The target is acylphosphatase: MGIPDIRMLISVEFEVFGHVQGCYFTKYTRDLCTKAGIKGWVKNSKQGTIIGKIQGPKEEVNRMIDWLSKEGSPGCQIEKCILQNTTTLNRLDYKDFAIRF

The starting binder is a nanobody, numbered sequentially like the target: EVQLVESGGGVVQPGRSLRLSCAASGFTIRGFNMHWVRQAPGKGLEWIGNIDPFGDTDYNPSLKSLVTISRDDSTNTLYLQMNSLRAEDTAIYYCARALLVVTRGGSRDIFDYWGKGTLVTVSS

Folding the sequences together gives this model.
Amino acid sequence: MGIPDIRMLISVEFEVFGHVQGCYFTKYTRDLCTKAGIKGWVKNSKQGTIIGKIQGPKEEVNRMIDWLSKEGSPGCQIEKCILQNTTTLNRLDYKDFAIRF
Amino acid sequence: EVQLVESGGGVVQPGRSLRLSCAASGFTIRGFNMHWVRQAPGKGLEWIGNIDPFGDTDYNPSLKSLVTISRDDSTNTLYLQMNSLRAEDTAIYYCARALLVVTRGGSRDIFDYWGKGTLVTVSS
Repeated sequence: MGIPDIRMLISVEFEVFGHVQGCYFTKYTRDLCTKAGIKGWVKNSKQGTIIGKIQGPKEEVNRMIDWLSKEGSPGCQIEKCILQNTTTLNRLDYKDFAIRF
Repeated sequence: EVQLVESGGGVVQPGRSLRLSCAASGFTIRGFNMHWVRQAPGKGLEWIGNIDPFGDTDYNPSLKSLVTISRDDSTNTLYLQMNSLRAEDTAIYYCARALLVVTRGGSRDIFDYWGKGTLVTVSS
């Protein structure tokens, strides 16, 4: 039995499907991640989805995943959120959270 | 290209143990929920269990005492250890990669890549 490490840093890639572009989704994502200390990036994809990568303490990242999958920005309609490439990190790969174009 | 290749199947006597391997390429196995599933002759698919990116495992309750799933990240390989094999364990054994899909109704795995399978025959 190991000692739990609640400060574990994780990295997750996400893609949000639905009516999710044109409703400030990326701006809300950046603002929420910045406030939570989560680093990474988000963008509108050419396929009409929101894609990105979030890194930070596991608890905060999981809270952000809940928002990405269930709530989203006002006026959006989320169908689903696909997660992949989940891993633990020794250090964050980004200094901030940025919207990419 | 994502590939999953199972190995270690063959003919074994009842009561023996067997370890199956699943070599993954084209992706990092640790980043995904990885599953073992089997199909006995003339039957449907039976879920055996999984391992998540954090190393936590979950098993089909009917098989829990007989199987162990593990992963070697350095070789990008998933394992299935089977003990006390019985004739009803004769099946094609598959490994599968899952994507985690989150909706308002909850989370579920969707299998997006499967191996071609390895046959295990338990016979005296």

All structures and outcomes here are computed predictions, not experimental measurements.

Round 1. Is binding gained or reduced with I110E?

Prediction: Gained, by a large margin. Neither Ile110 nor Glu110, in the binder's CDR3 loop, touches the target steadily, so the contacts do not explain why a negative charge outperforms a hydrophobic side chain here. The I110E design becomes the running best.

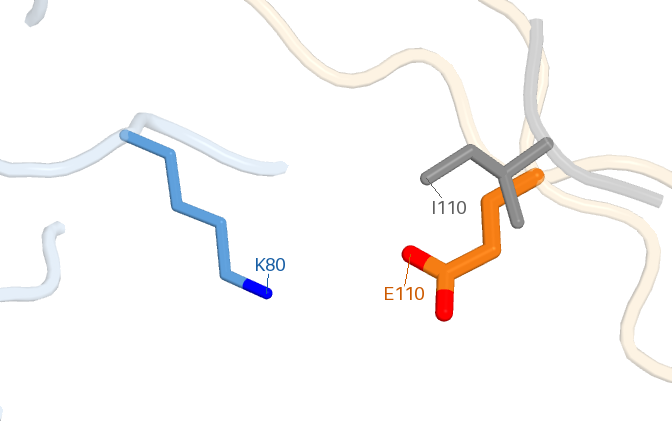
I110E is shown with target Lys80, with the old side chain gray, the new one orange and the target blue. In every panel, a dashed line is a polar contact in that particular model; the text follows the consensus of the predictions, so the two can differ.

Round 2. Can you tell me if G31Q compromises binding?

Prediction: Yes, binding is compromised. In CDR1, Gly31 forms backbone hydrogen bonds with target Asn85 and Thr86. Gln31 rests against both but keeps only the bond to Thr86, and binder Phe32 loses contact with Asn85. These losses may together outweigh the added packing, and the substitution is dropped.

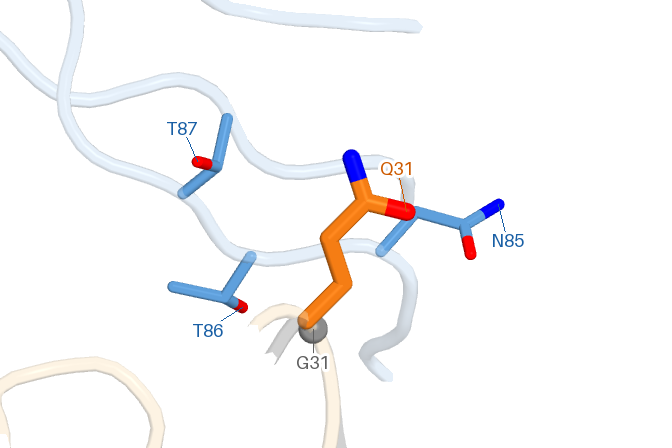
G31Q is shown with target Asn85, Thr86 and Thr87.

Round 3. Is the L100V version a better binder than the running best?

Prediction: Yes, it's the better binder. Like Leu100, Val100 in CDR3 lies against target Leu83 and hydrogen bonds to it backbone to backbone. With the contacts unchanged, one possible reason is that beta-branched valine favors the extended shape needed to pair with a target strand. L100V is carried forward.

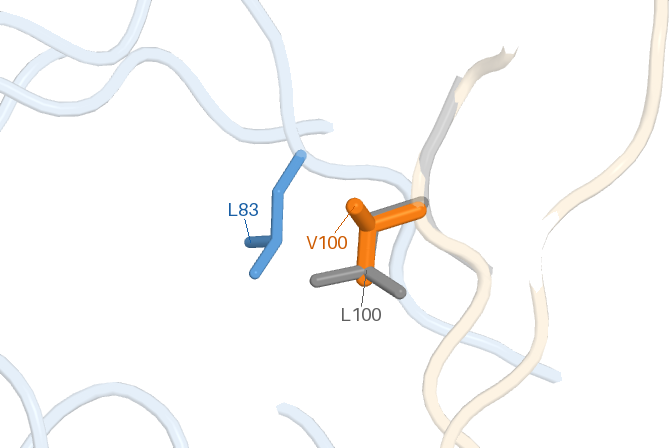
L100V is shown with target Leu83.

Round 4. Could you check whether G31A gives the target a stronger partner?

Prediction: No, an equivalent one. Binder Ala31 keeps the backbone bond to target Thr86 and exchanges the one to Asn85 for packing against that residue, apparently an even trade. The running best keeps Gly31.

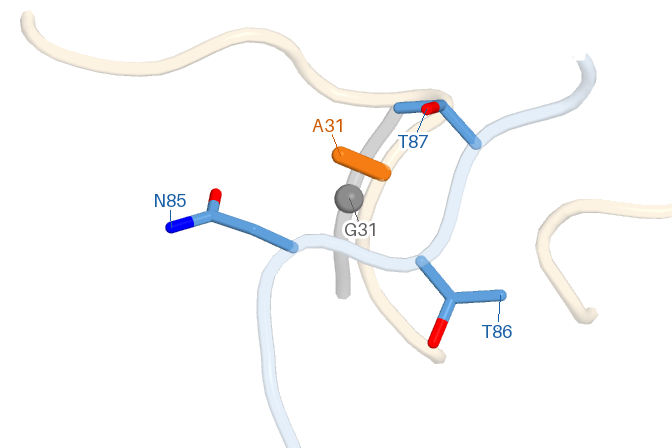
G31A is shown with target Asn85, Thr86 and Thr87.

Round 5. Does G31M improve binding, or is it a liability?

Prediction: Neither; it's neutral. Binder Met31 lies along target Asn85, Thr86 and Thr87, keeping the backbone bond only to Thr86. Since alanine and methionine both give up the Asn85 bond without harm, glutamine's cost may owe more to disturbing binder Phe32. Gly31 stays.

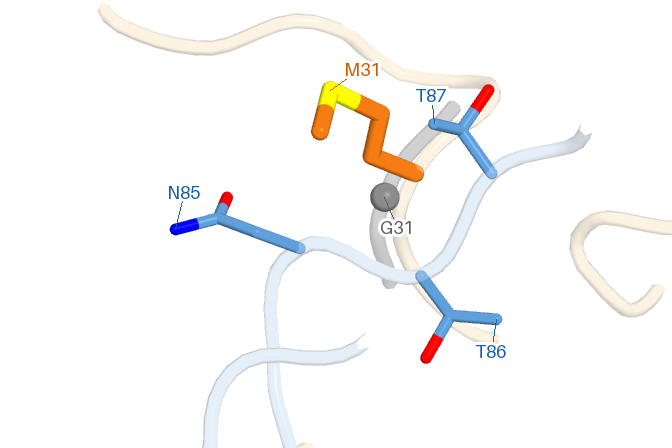
G31M is shown with target Asn85, Thr86 and Thr87.

Round 6. Is binding gained or reduced with F54W+V102W+R104K?

Prediction: Greatly reduced. In the running best, Phe54 of CDR2 nestles among target Met8, Ile10, Lys58, Thr86 and Thr88. In CDR3, Val102 meets target Ser69, Cys81 and Leu83, while Arg104 leans on target Lys70 and hydrogen bonds to its backbone. The variant cannot be placed reliably and is dropped. The tryptophans may be too bulky, but no single substitution can be blamed.

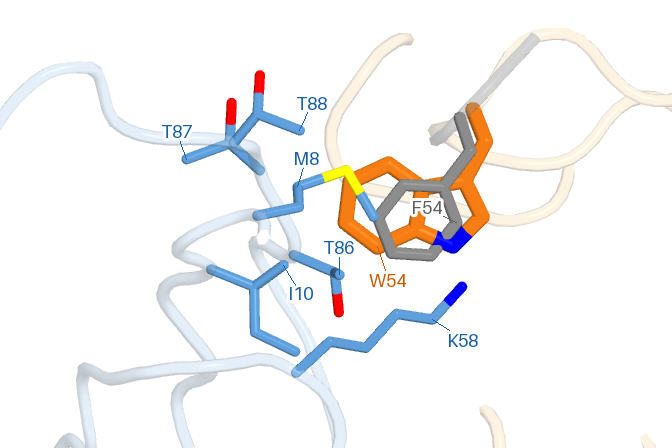
F54W is shown with target Met8, Ile10, Lys58, Thr86, Thr87 and Thr88.

Round 7. Can you tell me if F32L+F54L+L99F compromises binding?

Prediction: Yes, severely. The binder loses the Phe32 ring beside target Gln84 and Asn85, along with the Phe54 ring, and gains a ring where Leu99 meets target Ile82. No dependable bound structure emerges, suggesting that hydrophobicity needs a matching shape. The effects cannot be separated, and none of the substitutions is kept.

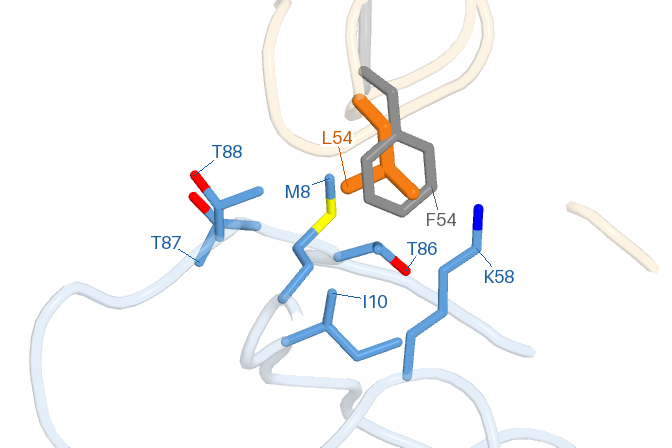
F54L is shown with target Met8, Ile10, Lys58, Thr86, Thr87 and Thr88.

Round 8. Is the F32W version a better binder than the running best?

Prediction: No, it's a poorer binder. Phe32 in CDR1 touches target Gln84 and Asn85, whereas Trp32 touches only Gln84. The larger ring seems to fit less well, so Phe32 stays.

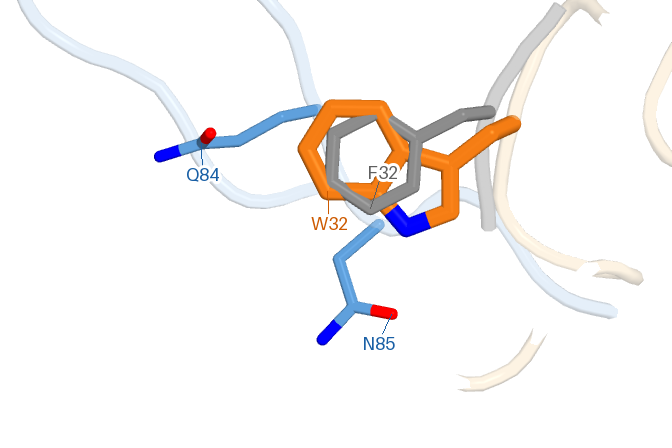
F32W is shown with target Gln84 and Asn85.

Round 9. Could you check whether T103H gives the target a stronger partner?

Prediction: No, a weaker one. Thr103 and His103 in CDR3 both rest against target Lys80, so the contacts leave the loss unexplained. The smaller threonine is retained.

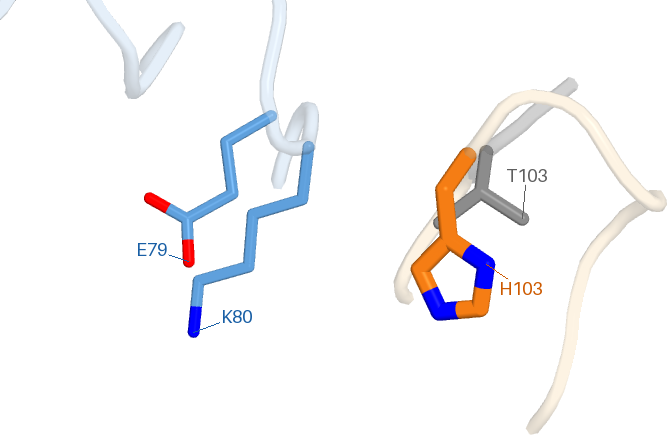
T103H is shown with target Glu79 and Lys80.

Round 10. Does V101M+V102H+R104D improve binding, or is it a liability?

Prediction: It's a major liability. These CDR3 substitutions lengthen Val101 beside target Lys80, put a polar ring beside target Leu83 and reverse the charge beside target Lys70. The variant has no trustworthy placement on the target, so the cause is unresolved and the set is discarded.

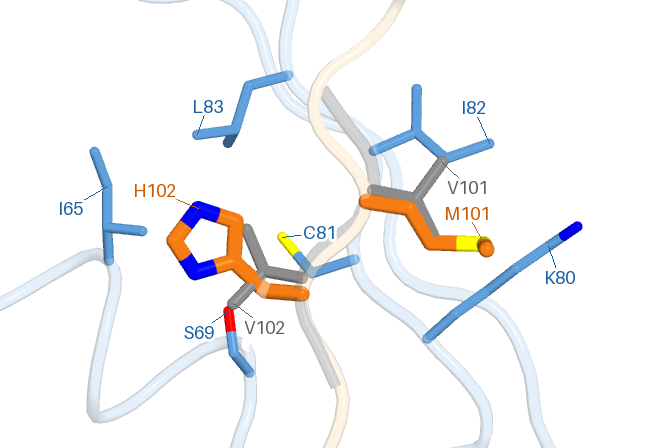
V101M+V102H is shown with target Ile65, Ser69, Lys80, Cys81, Ile82 and Leu83.

Round 11. Is binding gained or reduced with R30W+F32W+V101M?

Prediction: Sharply reduced. Arg30 in CDR1 hydrogen bonds to target Thr88 in the running best, while binder Phe32 and Val101 supply packing. With all three replaced, the bound arrangement is uncertain. F32W is unfavorable alone and may contribute, but the others' shares are unknown. Nothing is carried forward.

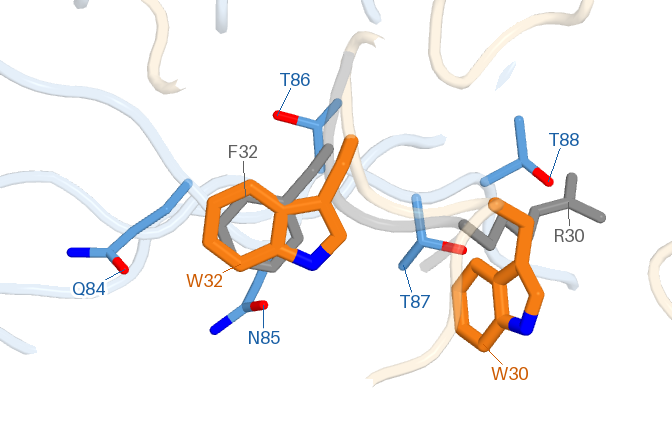
R30W+F32W is shown with target Gln84, Asn85, Thr86, Thr87 and Thr88.

Round 12. Can you tell me if F54N compromises binding?

Prediction: Yes, badly. Binder Asn54 only grazes target Met8 and Lys58, and loses the ring's contacts with Ile10, Thr86 and Thr88. A small polar amide probably cannot cover this largely nonpolar patch. Phe54 stays.

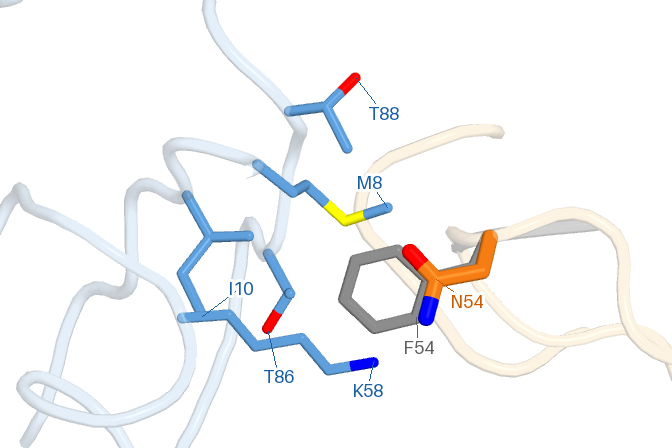
F54N is shown with target Met8, Ile10, Lys58, Thr86 and Thr88.

Round 13. Is the V102T version a better binder than the running best?

Prediction: No, it's a poorer binder. Binder Thr102 keeps valine's backbone pairing with target Cys81 and adds hydrogen bonds to Ser69 and the Cys81 backbone, but loses the packing against Ser69 and Leu83. The new bonds may not repay that loss plus the cost of stripping water from a hydroxyl. Val102 stays.

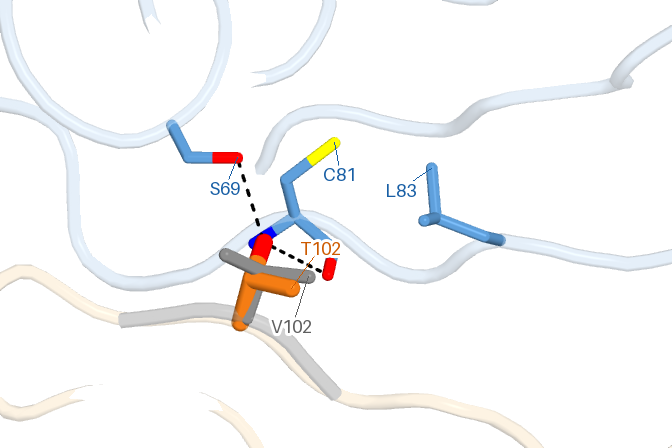
V102T is shown with target Ser69, Cys81 and Leu83.

Round 14. Could you check whether V102F gives the target a stronger partner?

Prediction: No, a much weaker one. Binder Phe102 keeps valine's contacts and also reaches target Ile65. Nearby, binder Val101 gains target Ile82, while binder Thr103 loses target Lys80. Despite the added contacts, the ring may push CDR3 out of its preferred position, and it is rejected.

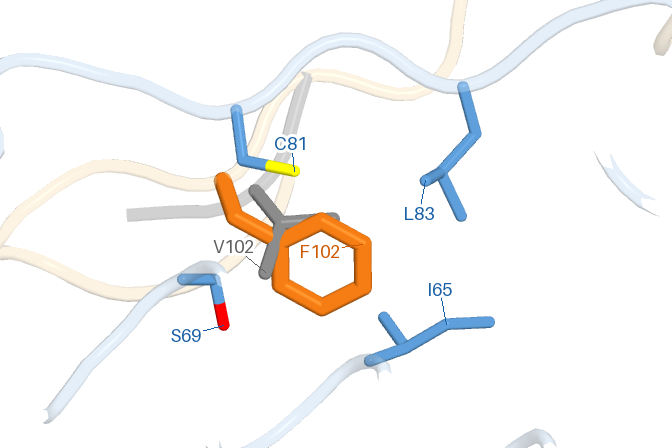
V102F is shown with target Ile65, Ser69, Cys81 and Leu83.

Round 15. Does F54R improve binding, or is it a liability?

Prediction: It's a serious liability. With Arg54, the binder finds no convincing position on the target. A flexible, positively charged side chain is plausibly a poor match for the target's nonpolar Met8 and Ile10 and its positive Lys58. Phe54 is retained.

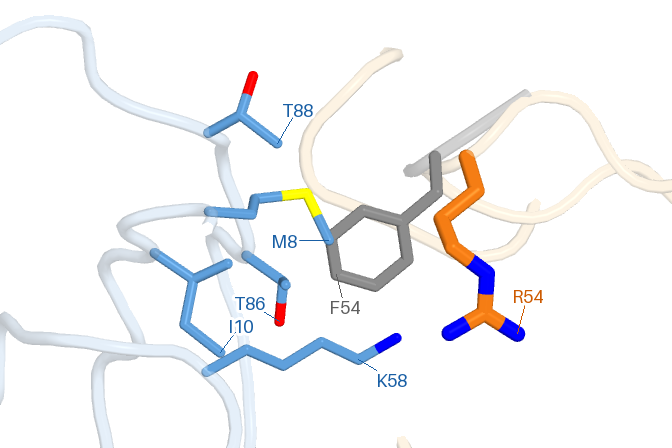
F54R is shown with target Met8, Ile10, Lys58, Thr86 and Thr88.

Round 16. Is binding gained or reduced with F54Y?

Prediction: Neither; it's about unchanged. Binder Tyr54 covers the same target residues as Phe54, suggesting that the six-membered aromatic ring does the work and the hydroxyl is tolerated. The running best keeps phenylalanine.

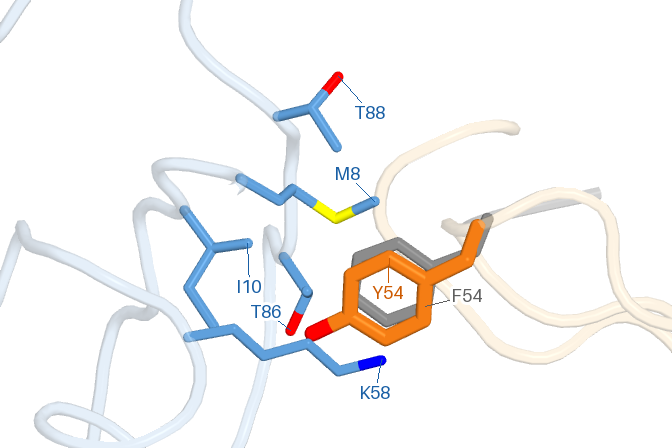
F54Y is shown with target Met8, Ile10, Lys58, Thr86 and Thr88.

Round 17. Can you tell me if I29L+R30S+G31A compromises binding?

Prediction: It doesn't; it strengthens it. In CDR1, neither Ile29 nor Leu29 has a lasting target contact. Ser30 gives up arginine's hydrogen bond to target Thr88 and just brushes Thr86. Ala31 again trades the bond to target Asn85 for packing and keeps the Thr86 bond, while binder Leu99 gains contact with target Gln84. G31A alone is neutral, so the gain presumably involves the other substitutions or the combination. All three are kept.

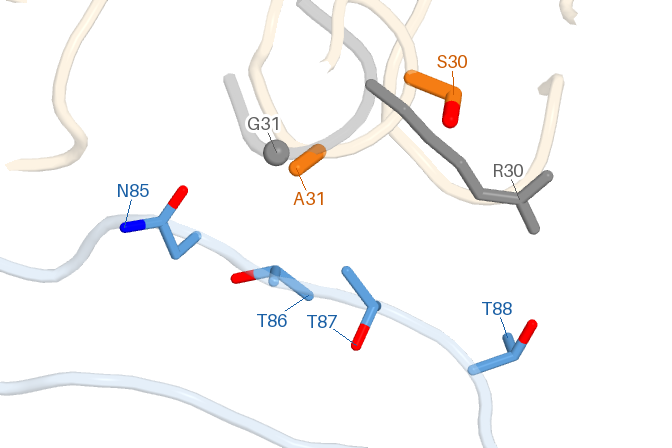
R30S+G31A is shown with target Asn85, Thr86, Thr87 and Thr88.

The best design overall carries I29L+R30S+G31A+L100V+I110E, has a confidently modelled interface and is predicted to bind far better than the start: EVQLVESGGGVVQPGRSLRLSCAASGFTLSAFNMHWVRQAPGKGLEWIGNIDPFGDTDYNPSLKSLVTISRDDSTNTLYLQMNSLRAEDTAIYYCARALVVVTRGGSRDEFDYWGKGTLVTVSS

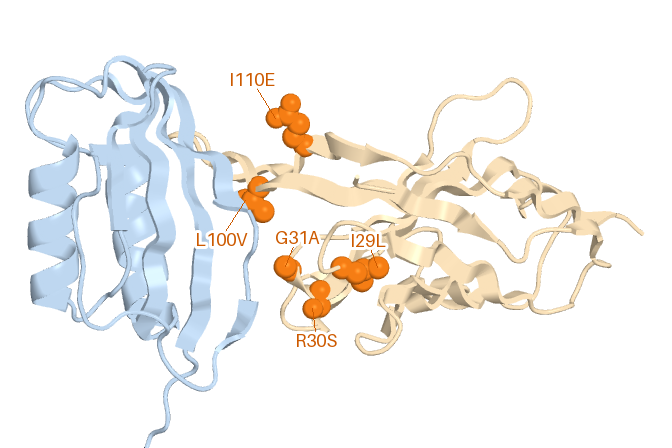
The final complex shows the target in pale blue and the binder in pale orange, with side chains changed from the start as orange spheres.

What does this target want from a binder?

The predictions favor backbone pairing along the target's Cys81 to Thr86 stretch, joining binder Val102 to Cys81, Val100 to Leu83 and Ala31 to Thr86. They prefer valine to leucine at binder position 100, and compact, nonpolar valine at 102. Position 54 does best with phenylalanine or tyrosine over the patch around target Met8 and Ile10. Binder Phe32 and Thr103 beat their larger replacements, while Pro53, Leu99, Val101 and Arg104 complete the interface without being tested individually. Glu110 and the combination of Leu29, Ser30 and Ala31 are also favored, for less clear reasons.

The predictions argue against asparagine or arginine at binder position 54, threonine or phenylalanine at 102, glutamine at 31, tryptophan at 32 and histidine at 103, and against replacing several packing side chains at once.